# Designing a minibinder for a Botryosphaeriales protein

The target is a small secreted protein from Botryosphaeriales.

Target sequence: MRPSALQTLFALSIAGATTAQTTNDTASYLTATAIVTDTATNASALQCWQFTTPLEVPTTPGTAGALNFPFNLSTAAEYTVIPPRFDGGLHNAPQNQFVFFASGLAHVTLPHSSDEAWVVGGGNGLIVAVDTVGSGHYTNYPTDETTIALELPFENGVPPPYEVKSQGACDSRGGSQLVEG

Starting binder: GKSKLYSIFVQALAAYVKRHGLEEDLRAAFEALKKNVVFFDASDYGIDSDEDLEEFLEDAREELKRR

The two are predicted to dock like this:
């Protein structure tokens, strides 16, 4: 969401003083499909998370006036080049992390559920993987395209604050990970 | 020409169809796949009309022959 039209307090219309920014219903929030371990079954499952921290307008030169979601990393991030038609097989998340698919296509399936997620790389390519124990999940990459992924571990293994918006992968008919709250 | 994103989605439908045995009805497969593509928006793939959808489904049918 863009706060520029909102330089005036909302008390009377669209769009304060010291940037009446931030706490109004105009905030945007990040959502992401999360691969979690269901503690009752010890099996990987899909959820849709909405992070409760609203997106911020950075002041850093170069991105001032955009929107960001800052978070802290715990260990070195990885840049992974996944070849076409690659089967990643069954595995657990190695750490609690974001995974950002910058290109390509990832297909996530589960050994104990018919839920699945098809993650197209790009603007909606950010997921969460926190199933570090239990059955694990499958990831397959079934296209002729290279898939680029960034693995971004959370500081101390702790994801940013979130709520479970729904069970299963995020299903947004609006086509965006950003939602207005 | 068709974008890379369109080509990826053609291949996604073909892979989905093959995994779930839906070769008999690609339109039904497309409707099912949409529910499993995180943050789906057909316009991102240039599918804005029935004509676009028909072309997309035919492209997916051709992709299936290669799998």
């Amino acid at each position: 969401m863009r706060p520029s039209a909102l330089q005036t307090l909302f008390a009377l219309s669209i769009a304060g003083a010291t940037t009446a920014q931030t706490t109004n219903d105009t905030a945007s929030y990040l959502t992401a499909t999360a691969i979690v371990t269901d503690t009752a079954t010890n099996a990987s499952a899909l959820q849709c998370w909405q992070f409760t921290t609203p997106l911020e307008v950075p002041t850093t030169p170069g991105t001032a006036g955009a929107l960001n979601f800052p978070f802290n990393l715990s260990t070195a991030a990885e840049y992974t080049v996944i070849p076409p038609r690659f089967d990643g097989g069954l595995h657990n998340a190695p750490q609690n992390q974001f995974v950002f698919f910058a290109s390509g296509l990832a297909h996530v399936t589960l050994p104990h559920s018919s839920d699945e997620a098809w993650v197209v790389g790009g603007g909606n390519g950010l997921i969460v993987a926190v199933d570090t124990v239990g059955s694990g999940h499958y990831t397959n990459y079934p296209t002729d395209e290279t898939t680029i992924a960034l693995e971004l571990p959370f500081e101390n293994g702790v994801p940013p604050p979130y709520e479970v918006k729904s069970q299963g992968a995020c299903d947004s008919r609006g086509g965006s990970q950003l939602v207005e709250g | 020409g068709k974008s890379k994103l369109y080509s990826i989605f053609v291949q996604a439908l073909a892979a989905y169809v093959k995994r779930h045995g839906l070769e008999e009805d690609l339109r039904a497969a497309f409707e099912a796949l949409k529910k499993n593509v995180v943050f789906f928006d057909a316009s991102d793939y240039g599918i804005d009309s029935d004509e676009d959808l028909e072309e997309f489904l035919e492209d997916a049918r051709e992709e299936l022959k290669r799998r």

Every structure and binding effect here is a computer prediction, not a measurement.

## Helix 2 and the following loop

Does the target get a stronger partner from K to I at position 34, N to L at 36 and D to G at 41? Binder N36 rests against the target's E116 and pairs backbones with W118; K34 and D41 make little contact. No, a far weaker one is predicted. The binder shifts, and its positions 36 and 38 both lose their backbone pairing with W118, a likely cause.

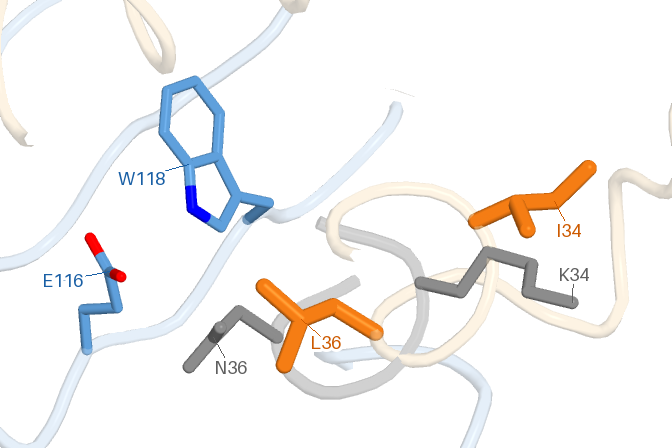
N to L at 36 and K to I at 34 near target E116 and W118, with old side chains gray, new ones orange and target residues blue. Each close-up shows one of several predicted models, with close polar atoms joined by dashes; some don't hold up in repeat predictions, and the text doesn't count them.

Up, down or flat: where does binding go with L to I at 33 and F to R at 39? Binder L33 touches the target's W118, while F39 nestles among T31, N124, C170 and G175 to Q177. Down, in the prediction. R39 finds new hydrogen bonds, but I33 slips off W118, and the lost packing may outweigh them.

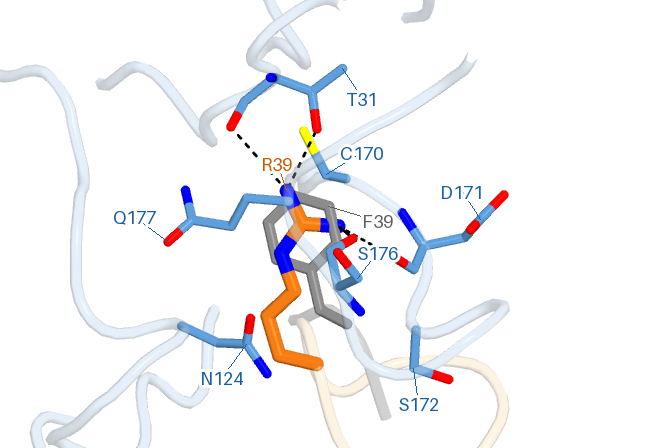
F to R at 39 with target T31, N124, C170 and S176.

## Around the target's W118

What do A to N at 12, A to K at 15 and L to V at 33 do to affinity? All three original residues touch the target's W118, and A15 also meets P142. Predicted affinity drops sharply, and no reliable pose emerges. Larger polar side chains may not fit where the alanines sit.

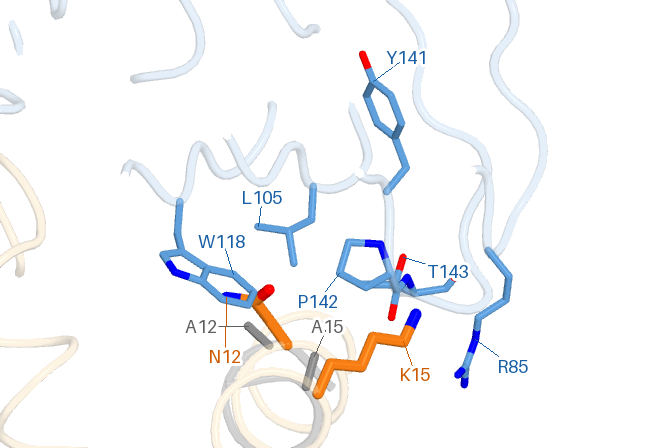
A to N at 12 and A to K at 15, overlaid on the earlier pose near target W118 and P142.

Any penalty from H to Y at 20, L to Y at 33, N to I at 36 and F to H at 39? Binder H20 hydrogen-bonds to the target's E116, L33 and N36 engage W118, and F39 lies against N124 and its surroundings. Yes, a large predicted penalty. Y20 keeps its bond, but Y33 leaves W118, I36 loses the backbone pairing and H39 only grazes the target. Any of these losses could matter.

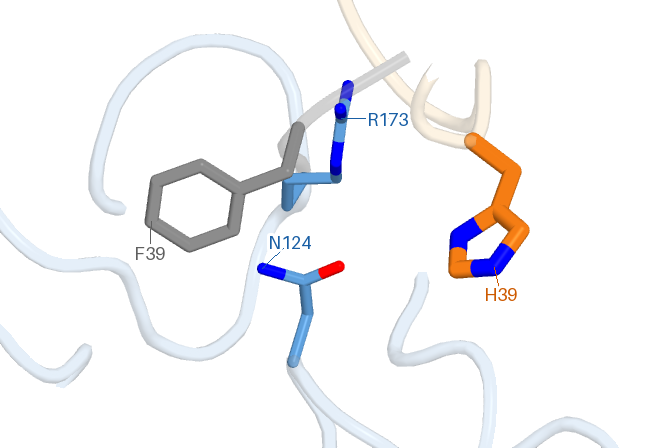
F to H at 39 near target N124 and R173, with the old binder overlaid on the new pose.

Is the binder a stronger partner with Y to M at 16, L to I at 33, K to R at 35 and D to S at 41? Y16 and L33 lean on the target's W118; K35 and D41 merely brush the target. No, it is modelled as weaker. M16 still reaches W118, but I33 and A12 do not, suggesting that thinner packing around this ring is costly.

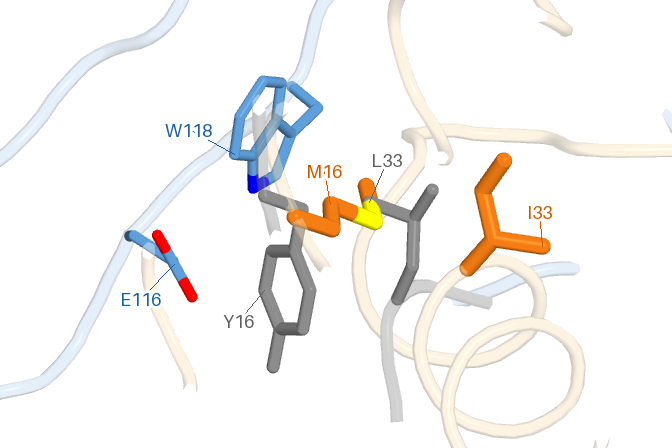
Y to M at 16 and L to I at 33 near target E116 and W118.

Does binding go up, down or stay flat with Y to T at 16, K to W at 35 and F to L at 39? These binder positions meet the target at W118, faintly at D171, and around N124, respectively. Far down, by prediction, with no dependable pose. Removing aromatic rings from two contact patches may be responsible.

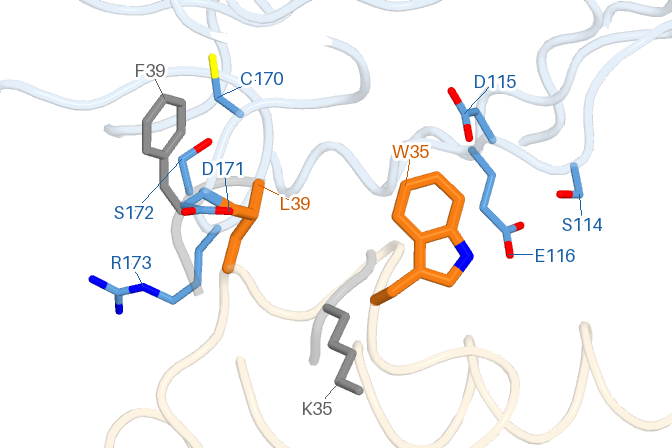
F to L at 39 and K to W at 35 near target E116 and C170 to R173.

## The loop beside the target's N124

What happens to affinity with N to S at 36 and F to N at 39? Binder N36 pairs backbones with the target's W118, and F39's backbone bonds to N124. Predicted affinity rises, and this becomes the working design. Both bonds survive, and N39 adds hydrogen bonds to the target's backbone at C170 and S172. A compact amide plausibly suits that exposed backbone, though S36 may contribute too.

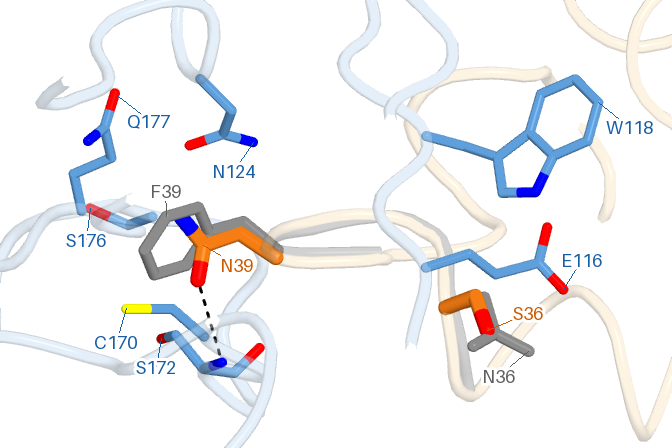
F to N at 39 and N to S at 36 with target W118, N124, C170 and S172.

Is there a cost to Y to R at 16, R to Q at 19 and Y to Q at 45? The binder's tyrosines cover the target's W118 and V120, and R19 lies against H107 and T109. Yes, a steep predicted cost, with no trustworthy pose. Arginine and glutamine probably make poor covers for those hydrophobic residues.

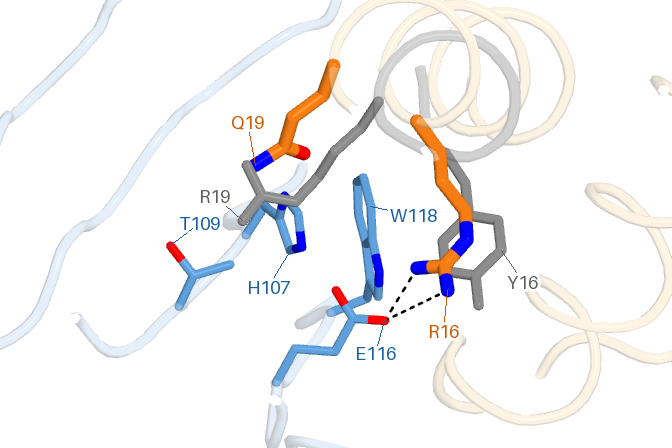
Y to R at 16 and R to Q at 19 near target H107, T109 and W118.

Do Y to F at 16, L to F at 33 and N to F at 39 make a stronger partner? Binder Y16 and L33 touch the target's W118, and N39 bonds to C170 and S172. Yes, a stronger one is predicted, and all three carry forward. F16 and F33 both contact W118, F16 also reaches E116, and F39 recovers its original contacts. Better hydrophobic packing around W118 may explain the gain.

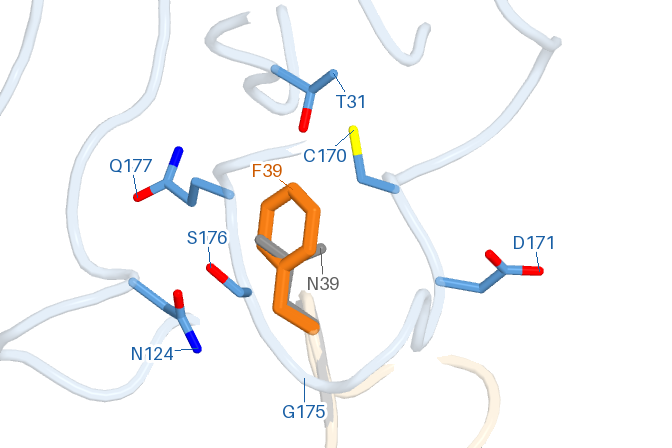
N to F at 39 with target T31, N124, C170 and Q177.

Up, down or flat for I to E at 8, R to L at 19, F to Y at 33 and F to S at 39? Binder I8 touches the target's G104, L105 and E145; the others meet H107 and T109, W118, and the N124 patch, respectively. Sharply down in the model, which finds no convincing pose. One suspect is E8, which would put a negative charge beside the target's E145.

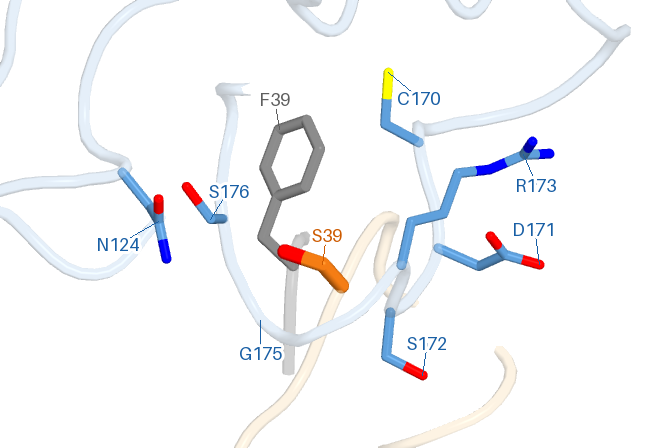
F to S at 39, overlaid on the earlier pose near target N124, C170 and S176.

How does affinity respond to S to A at 36, V to L at 37 and Y to H at 45? Binder S36 engages the target's E116 and W118, V37 skims W118, and Y45 covers V120. It is predicted to fall steeply. L37 now presses on W118, but A36, H45 and F33 lose their contacts, apparently a poor trade.

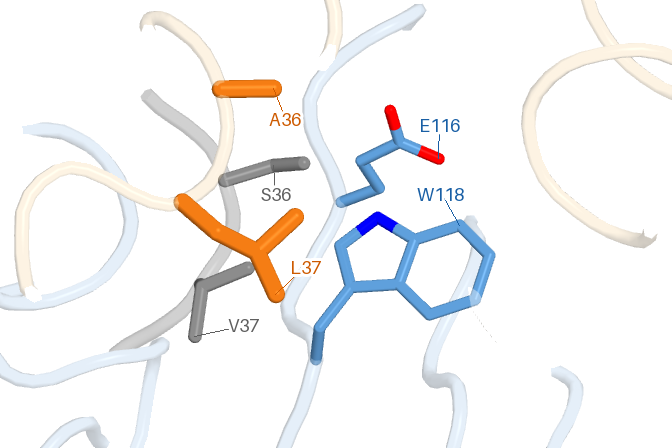
S to A at 36 and V to L at 37 near target E116 and W118.

Any penalty from F to L at 9, F to N at 39, D to T at 48 and R to Q at 67? Binder F9 and D48 make little or no contact, and F39 occupies the target's N124 patch. R67 bonds to the target's P142 but sits near its like-charged R85. None; the prediction is a bonus, and this becomes the working design. N39 bonds to the target's backbone at C170, D171 and S176, and Q67 removes a likely repulsion. Either could help.

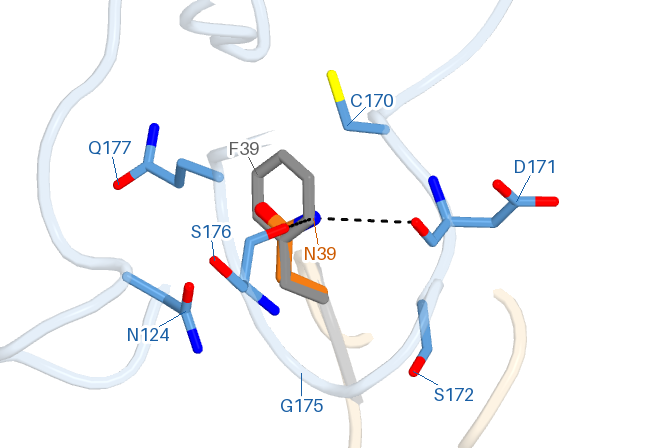
F to N at 39 with target N124, C170, D171 and S176.

## Helix 1 and the loop

Would Q to R at 11 and N to K at 39 give the target a stronger partner? Binder Q11 hydrogen-bonds to the target's R85 and D144, and N39 to the backbone around C170. No, a far weaker one is expected, without a credible pose. R11 may repel R85, and lysine probably cannot reproduce asparagine's bonds.

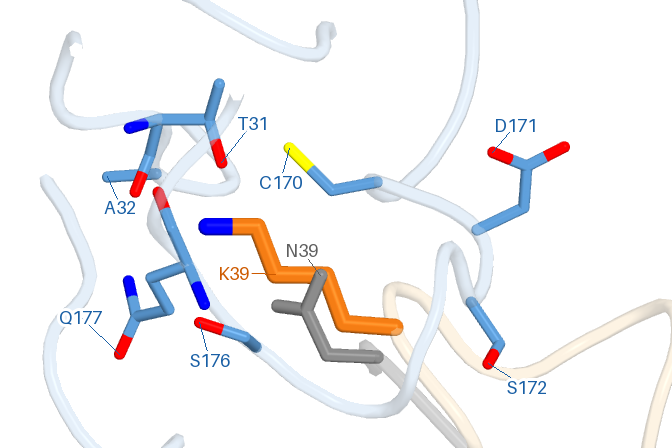
N to K at 39, overlaid on the earlier pose near target C170, D171 and S176.

Which way does binding move with I to V at 8, V to M at 37, N to G at 39 and A to P at 42? Binder I8 touches the target's L105 and N39 grips the C170 loop, while V37 and A42 offer little contact. Far down, computationally. M37 gains contacts with the target's V120 and S172, but V8 misses L105 and G39 keeps only its backbone bond to N124. The smaller side chains likely give up too much.

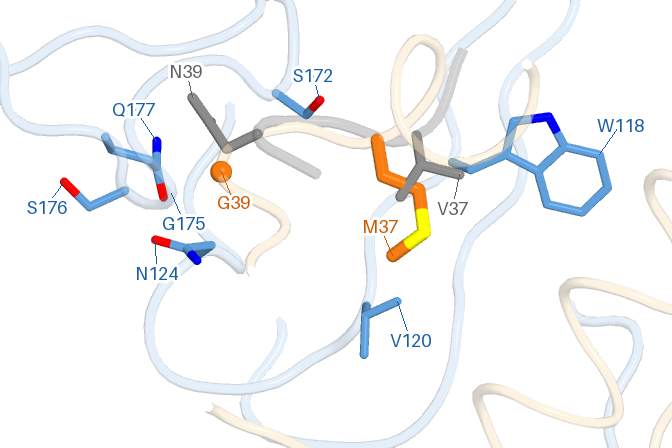
N to G at 39 and V to M at 37 with target V120, N124 and S172.

What do Q to I at 11, F to M at 40 and D to N at 44 do to affinity? Binder Q11 bonds to the target's R85 and D144, F40's backbone bonds to S172, and D44 hardly makes contact. They lower predicted affinity greatly. N44 gains a bond to the target's G175, but I11 and M40 lose their positions' hydrogen bonds and F16 leaves W118, probably the larger effect.

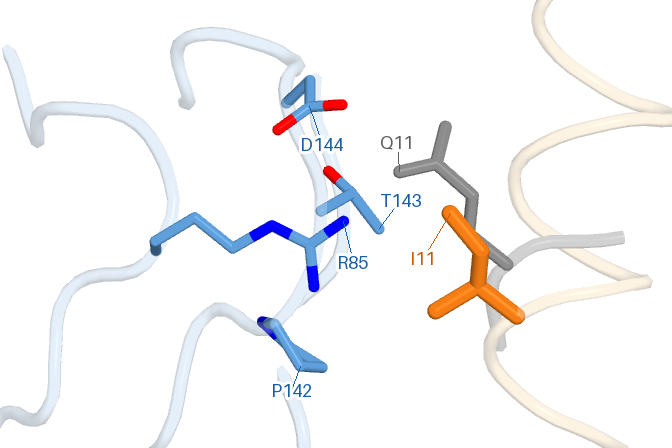
Q to I at 11 near target R85, T143 and D144.

## What this target wants

The best design is the working design that gained L9, N39, T48 and Q67, while retaining F16, F33 and S36. It is predicted to bind far better than the start, with a confidently modelled interface.

Final binder: GKSKLYSILVQALAAFVKRHGLEEDLRAAFEAFKKSVVNFDASDYGITSDEDLEEFLEDAREELKRQ

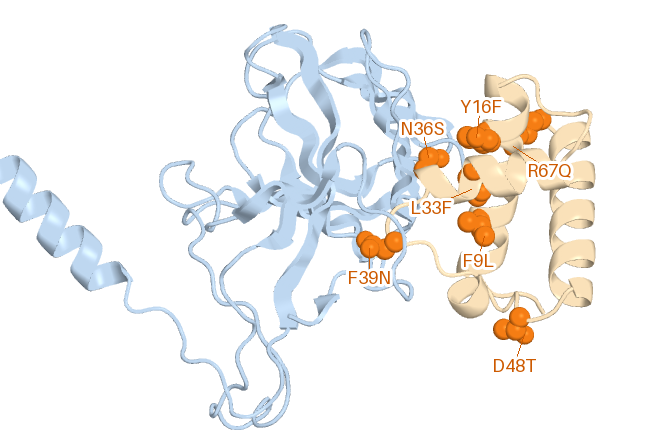
The final complex, with the target pale blue, the binder pale orange and side chains changed from the start as orange spheres.

Because mutations always come in groups, individual preferences are inferences. The predictions favor surrounding the target's W118 with small alanines at binder positions 12 and 15 and phenylalanines at 16 and 33. They favor backbone pairing with W118 through 36 and 38, with a small polar residue at 36. At 39, asparagine offers hydrogen bonds to the target's C170 loop, and phenylalanine is a workable packing alternative.

Elsewhere, the favored binder keeps hydrophobic I8 on the target's L105, polar Q11 by R85 and D144, and aromatic Y45 on V120, with K4 and E63 forming salt bridges to E145 and R85. The predictions argue against isoleucine, valine or tyrosine at 33, nonpolar residues at 36, charged or tiny residues at 39, and extra positive charge beside the target's R85.